Substitutions in a minibinder against a ribosomal-protein-S18p-alanine acetyltransferase-related protein

The target was a ribosomal-protein-S18p-alanine acetyltransferase-related protein from Bacteria candidate phyla.

Target sequence: MAEADQTLIIERLPEPPTWSDLEAFAALDREAFAADGLTAANLRLLALTGRLYVARLEGQVTGQAVVLGRLDGPGAFLLGLAVGQAWRGRQMGRRLLQFILADLARAGVPFLELTVDPANLPAVSLYEKEGFVRERLVPDLLGPGKARLIMRRSLS

Starting binder sequence: ESEEEKIRRYLKIFFRYLLESINSGNGAILGSPRGALKDFFSIIPFFKSEEELKKYLEEMRKKQ

Here is the predicted structure of the unmutated complex.
């Protein structure tokens, strides 16, 4: 990676997104979430009311996120944020999250919520550094023994 | 109303249900939020009205 100073581009996918982008997005979603990975078809439907974000390094999709919300409703929900395994350790997750927070703030969204495995300390640390606060722990949200921590970030 | 506009409306209703389930602490909704979304996408064309959708979602809440 002698040319590792590649330009990272972070953007919200257009509406409608291209199928090429949806397939690349879905591949990363499957890597990150396994059996819970959303398909390109699922993501096409989500884009009707939500926001799909990608990080690109020299044209290649290296990270992605799904934000759910209403155009005129209170707040939004981060369904997931993932960076491809080959690109971890480059702060792509933090940069993607910062872009999303700025984009939502410009749109007048009052807060962003998410859930996270409380044992995923790197993710919890990332969210706290970006201004999320712990709201509460929900035991068994994803099944027996699978607690989730709800976190919220105010966007003014 | 186009099919796309109807799907958009139903997704907004479902997202509200999902977020409320998560926030209430009674939100173990058939496993995971992603799993719930995948299941919902498979049945969304079969709802004939918002009332039918809301009834379905309320029944799902009771089963949790």
């Amino acid at each position: 990676m002698a040319e590792a100073d590649q330009t990272l581009i972070i953007e919200r996918l257009p509406e409608p997104p291209t199928w090429s982008d949806l397939e690349a997005f879905a591949a990363l979603d499957r890597e990150a979430f396994a059996a819970d990975g959303l398909t390109a078809a699922n993501l096409r439907l989500l884009a009707l009311t939500g926001r799909l974000y990608v990080a690109r390094l020299e044209g290649q999709v290296t990270g992605q996120a799904v934000v759910l919300g209403r155009l005129d409703g209170p707040g939004a929900f981060l369904l997931g944020l993932a960076v491809g395994q080959a690109w971890r350790g480059r702060q792509m997750g933090r940069r993607l999250l910062q872009f999303i927070l700025a984009d939502l703030a410009r749109a007048g969204v009052p807060f962003l919520e998410l859930t996270v495995d409380p044992a995923n300390l790197p993710a919890v640390s990332l969210y706290e550094k970006e201004g999320f606060v712990r709201e509460r722990l929900v035991p068994d949200l994803l099944g027996p023994g699978k607690a989730r921590l709800i976190m919220r970030r105010s966007l003014s | 109303e186009s099919e796309e506009e109807k799907i958009r409306r139903y997704l907004k209703i479902f997202f509200r249900y999902l977020l409320e389930s998560i926030n209430s602490g009674n939100g173990a909704i058939l496993g995971s939020p992603r799993g719930a979304l995948k299941d919902f996408f498979s049945i969304i064309p079969f709802f004939k009205s918002e009332e039918e959708l809301k009834k379905y979602l309320e029944e799902m809440r009771k089963k949790q």

All structures and binding outcomes described here were predicted by computation, and none was measured.

1. The first round changed binder arginine 8 to tyrosine, and the variant ranked lower than the parent sequence, which was kept. In the first helix, Arg8 had formed a salt bridge with target Glu15, hydrogen-bonded to the Leu48 backbone and lain against Leu48 and Thr49. The variant could not be placed with confidence, perhaps because tyrosine lacks arginine's charge and flexible reach.

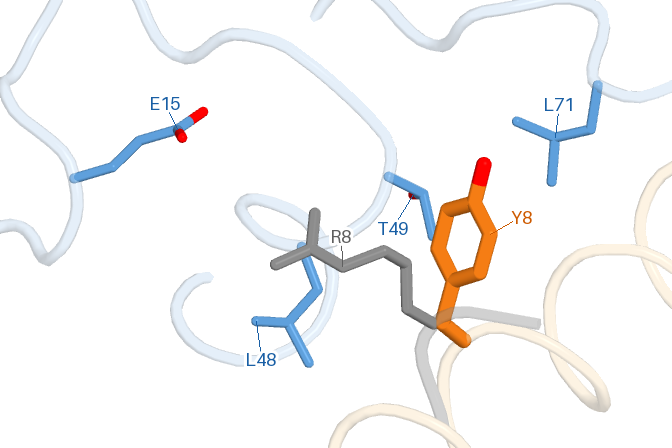
Arginine 8 to tyrosine beside target Glu15, Leu48, Thr49 and Leu71, with the old side chain gray, the new one orange and target residues blue. Only one of the repeated predictions is pictured each time, with dashes for its possible hydrogen bonds; the text goes by what most predictions agree on, which may be fewer bonds.

2. Asparagine 23 to proline, together with alanine 28 to glycine, also scored below the parent sequence and was discarded. Binder Asn23 had made a backbone hydrogen bond to target Arg136, while Ala28, in the loop, had touched target Leu141. No reliable pose emerged. Proline may have distorted the helix end, or glycine loosened the loop.

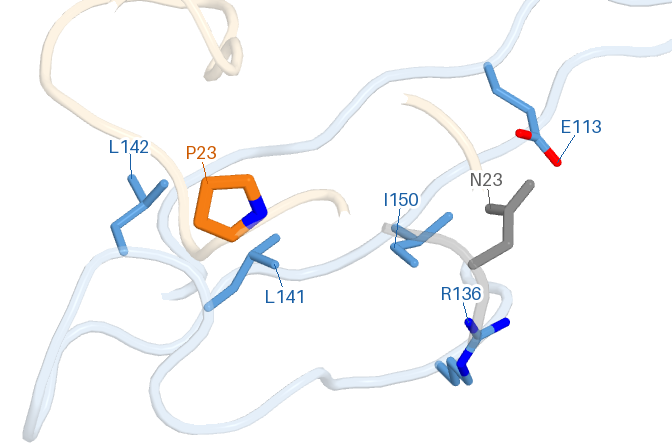
Asparagine 23 to proline, with the variant laid onto the earlier pose, near target Glu113, Arg136, Leu141, Leu142 and Ile150.

3. With arginine 16 to aspartate, the modelled interface improved, giving a new parent sequence. Arg16, in the first helix, had made no consistent contact. Aspartate rested against target Leu71 and hydrogen-bonded to its backbone, which apparently outweighed its closeness to the like-charged target Asp72 and binder Leu11's loss of contact with target Thr49.

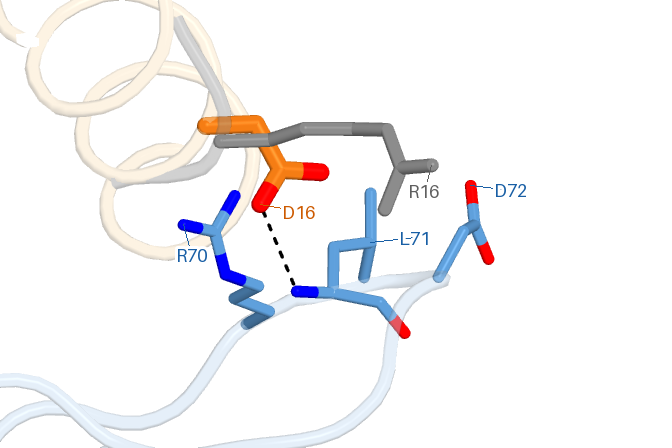
Arginine 16 to aspartate beside target Arg70, Leu71 and Asp72.

4. Leucine 11 to isoleucine was expected to enhance affinity and was carried forward. In the parent sequence, this first-helix leucine reached only target Leu45, whereas isoleucine met both Leu45 and Thr49. Branching nearer the backbone probably suited this patch while keeping it hydrophobic.

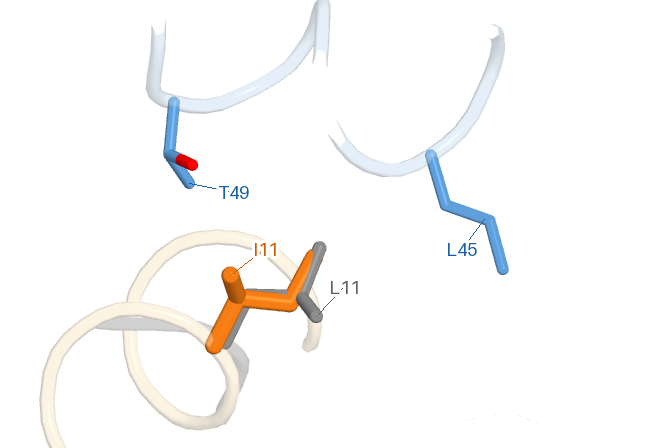
Leucine 11 to isoleucine beside target Leu45 and Thr49.

5. Arginine 34 to phenylalanine and lysine 38 to glutamine together ranked far lower and were dropped. From the second helix, Arg34 had formed a salt bridge with target Asp29, hydrogen-bonded to the Leu79 backbone and lain against Phe33, Asp36, Leu38 and Leu79. Binder Lys38 had hydrogen-bonded to the backbone of target Ala35 and Gly37. The variant had no dependable pose, plausibly because this polar network was disrupted, though neither substitution was tested alone.

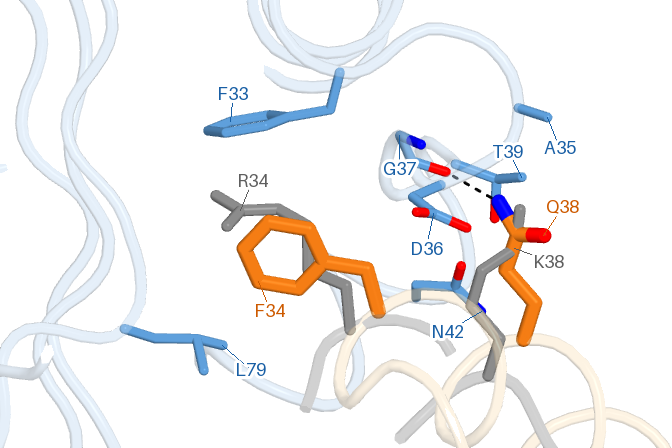
Arginine 34 to phenylalanine and lysine 38 to glutamine near target Phe33, Ala35, Asp36, Gly37, Thr39, Asn42 and Leu79.

6. Lysine 12 to leucine scored above the parent sequence and replaced it. This first-helix position kept its contacts with target Thr49 and Leu71 and added Arg70, although binder Asp16 moved out of contact with target Leu71 and Asp72. Leucine may have fitted the nonpolar surfaces better while removing a positive charge near target Arg70.

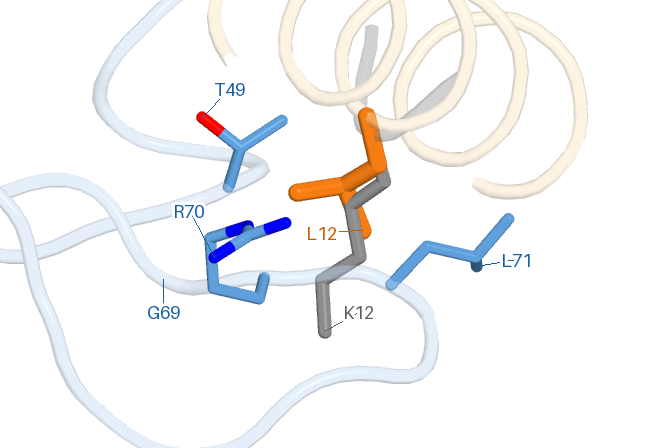
Lysine 12 to leucine beside target Thr49, Gly69, Arg70 and Leu71.

7. The modelled interface deteriorated sharply with isoleucine 29 to serine and leucine 37 to proline, and neither was retained. Binder Ile29, in the loop, had only grazed target Leu141, Leu142 and Gly143, while Leu37 had rested on target Leu79. The binding pose became uncertain. A proline within the second helix was a likely cause, but the serine could also have contributed.

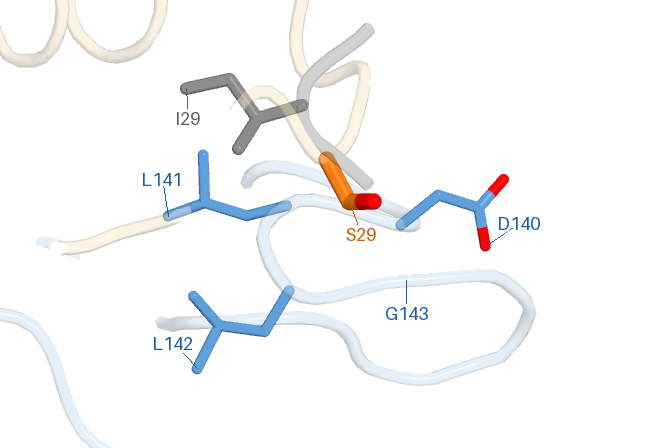
Isoleucine 29 to serine near target Asp140, Leu141, Leu142 and Gly143.

8. Glycine 31 to phenylalanine ranked about level with the parent sequence, which stayed in place. The loop glycine had brushed target Leu142, and the new ring lay against target Lys146. Binder Arg34 meanwhile traded contact with target Leu38 for Asp36. The added bulk seemed to be tolerated without being useful.

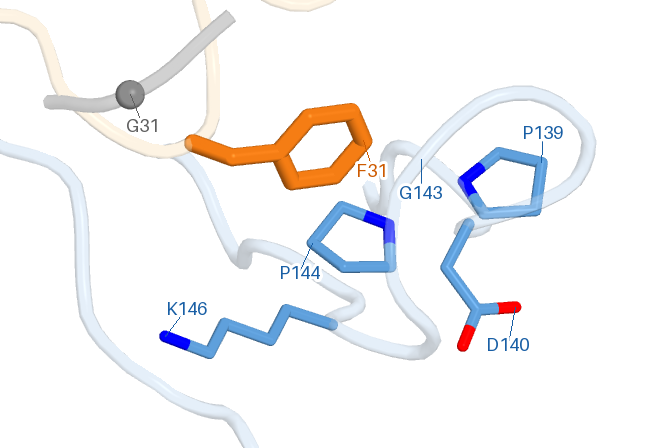
Glycine 31 to phenylalanine, with the old binder laid onto the new pose, near target Pro139, Asp140, Gly143, Pro144 and Lys146.

9. Isoleucine 11 to arginine, paired with isoleucine 29 to leucine, was expected to reduce affinity greatly and was set aside. Binder Ile11 had sat against target Leu45 and Thr49, while Ile29 had met the target only lightly. The variant found no convincing pose. Placing a charge on a largely nonpolar patch seemed the likelier problem, although the pairing left this open.

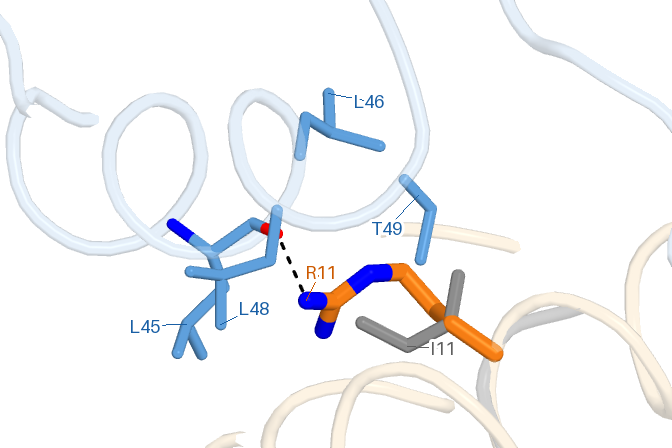
Isoleucine 11 to arginine beside target Leu45, Leu46, Leu48 and Thr49.

10. The combination of proline 33 to isoleucine and serine 42 to lysine ranked higher and became the parent sequence. Early in the second helix, Pro33 had scarcely reached target Leu79, whereas isoleucine lay against both Phe77 and Leu79. Binder position 42 had no lasting contact as either residue. Fuller hydrophobic coverage of the target's strands was a plausible explanation, but an indirect effect of the lysine could not be excluded.

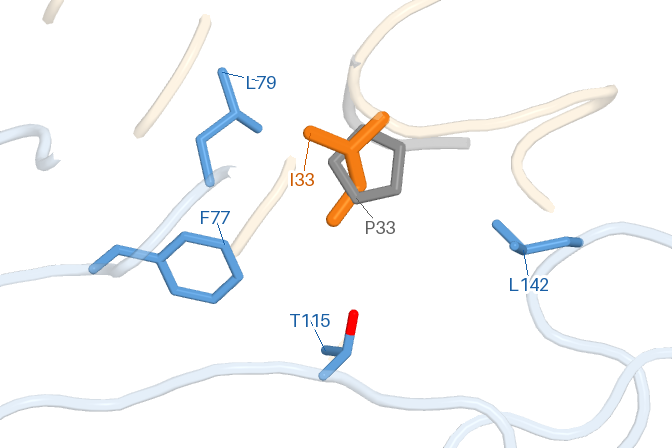
Proline 33 to isoleucine beside target Phe77, Leu79, Thr115 and Leu142.

11. Glutamate 20 to aspartate left the ranking essentially unchanged and was not adopted. Neither side chain at this first-helix position engaged the target consistently, so shortening it while keeping the charge presumably mattered little. Elsewhere, binder Arg34 exchanged packing against target Leu79 for a hydrogen bond to its backbone.

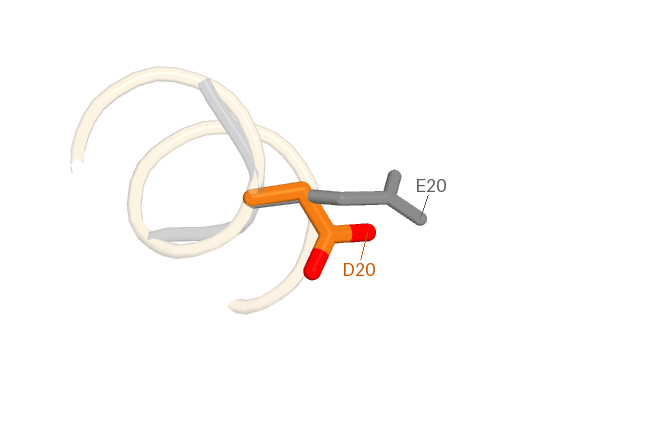
Glutamate 20 to aspartate, with no target residue close enough to be drawn.

12. Isoleucine 11 to lysine scored far below the parent sequence and was rejected. The lysine touched target Leu45 and Leu46 and hydrogen-bonded to Thr49 and the Leu45 backbone, but no longer packed against Thr49. Other contacts were both gained and lost, with binder Ile7 leaving target Leu48 and binder Phe15 leaving target Phe77. The hydrogen bonds probably could not repay the cost of burying a charge among leucines, a reading consistent with round 9.

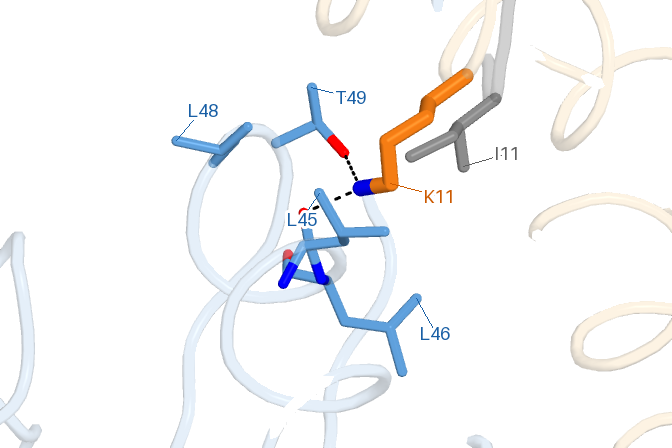
Isoleucine 11 to lysine beside target Leu45, Leu46, Leu48 and Thr49.

13. Asparagine 26 to lysine and serine 32 to threonine, both in the binder's loop, were together expected neither to help nor to hurt, and the parent sequence was kept. Position 26 remained without a stable contact. Threonine, which also carries a hydroxyl, preserved the serine's hydrogen bond to target Asp36.

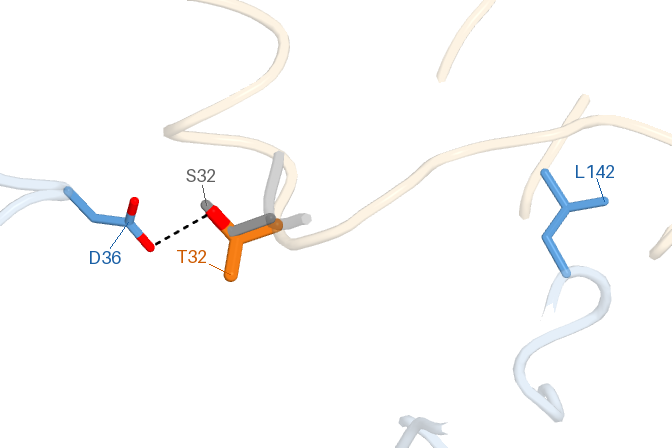
Serine 32 to threonine beside target Asp36 and Leu142.

14. Glycine 27 to arginine scored about the same as the parent sequence and was not carried forward. Where the loop glycine had skimmed target Leu141, arginine lay against Asp140 and formed a salt bridge with it. The contacts did not explain why this brought no gain, though salt bridges exposed to water often contribute little.

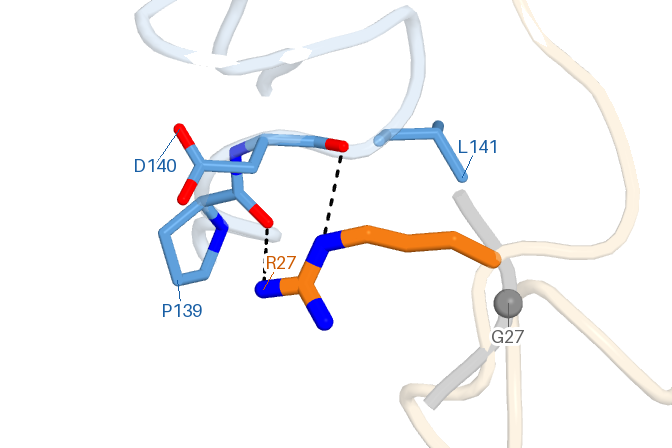
Glycine 27 to arginine beside target Pro139, Asp140 and Leu141.

15. Arginine 8 to leucine with isoleucine 29 to aspartate was expected to hurt, so the parent sequence stood. Leucine still lay against target Leu48 and Thr49 but could not make arginine's hydrogen bond to the Leu48 backbone. Binder Ile29 had by then formed a main-chain hydrogen bond with target Leu141, whereas aspartate held no regular contact. Binder Lys38 also lost its packing against target Gly37. Either substitution could have been responsible.

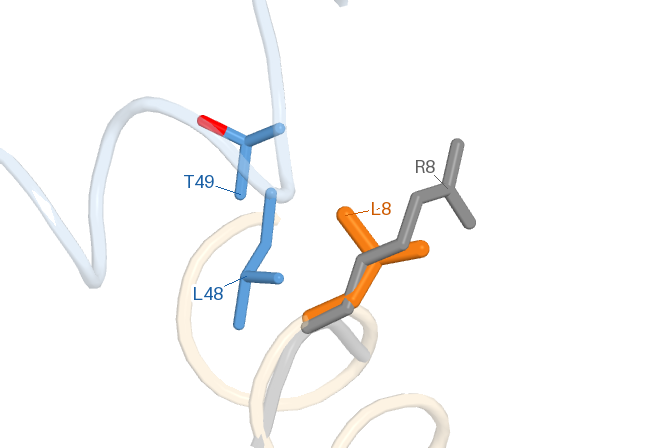
Arginine 8 to leucine beside target Leu48 and Thr49.

16. Phenylalanine 15 to glutamine and asparagine 23 to arginine, both in the first helix, ranked higher together and were retained. Binder Phe15 had lain against target Leu68 and Phe77. Glutamine gave up Phe77 but kept Leu68 and hydrogen-bonded to Thr49 and the Gly69 backbone. Binder Arg23, like the asparagine, hydrogen-bonded to target Arg136, now through the backbone, and it added a salt bridge with Glu113 despite the nearby positive charges of Arg70 and Arg152. Binder Asp16 regained its bond to the target Leu71 backbone, while binder Ile7 left target Leu48. The new polar pairings probably accounted for the gain, but it could not be assigned to either substitution.

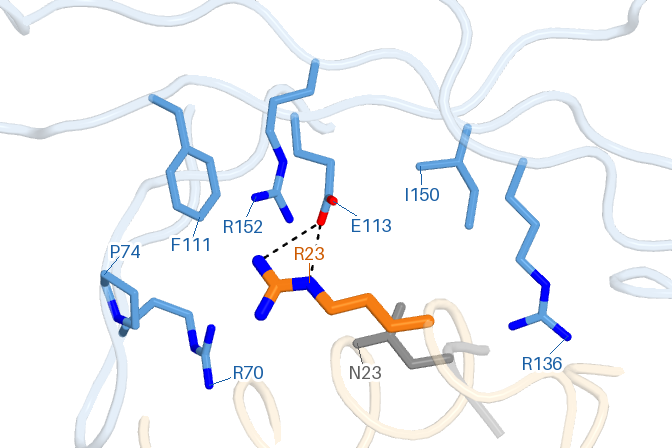
Asparagine 23 to arginine near target Arg70, Pro74, Phe111, Glu113, Arg136, Ile150 and Arg152.

The design from round 16 was the best overall and ranked far higher than the start, with a confidently predicted interface. It carried Ile11, Leu12, Gln15, Asp16, Arg23, Ile33 and Lys42 as substitutions.

Final binder sequence: ESEEEKIRRYILIFQDYLLESIRSGNGAILGSIRGALKDFFKIIPFFKSEEELKKYLEEMRKKQ

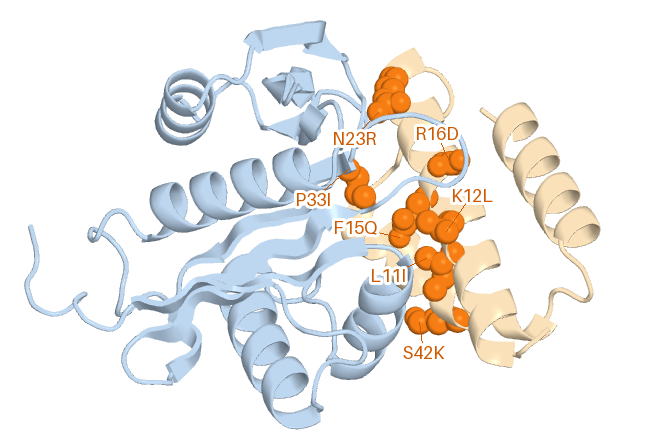
The final complex, with the target pale blue, the binder pale orange and side chains that differ from the start shown as orange spheres.

Against this target, the predictions favored hydrophobic packing flanked by well-placed polar groups. On the first helix, they preferred isoleucine at 11 against target Leu45 and Thr49, leucine at 12 against Thr49, Arg70 and Leu71, and aspartate at 16, which finally formed a salt bridge with target Arg70. Arginine remained the preferred residue at 8, bonded to the target Leu48 backbone. Glutamine at 15 and arginine at 23 were favored as a pair. Binder Leu19 and Ile22, never varied, covered target Phe77.

On the second helix, the best model placed nonpolar Ile33, Leu37 and Phe41 over target Phe77, Leu79, Leu45 and Leu46. Binder Arg34 paired with target Asp29, and binder Lys38 bonded to the backbone of target Ala35 and Gly37. In the loop, binder Ile29 and Gly31 made main-chain bonds to target Leu141 and Leu142, and a hydroxyl side chain at 32 met target Asp36.

The predictions disfavored a positive charge at binder position 11, tyrosine at 8 and the joint replacement of Arg34 and Lys38. Proline at 23 or 37 and replacements of Ile29 appeared only in lower-ranked pairs, so they warranted caution without individual blame. The substitutions tried at 20, 26, 27, 31 and 32 offered no predicted advantage.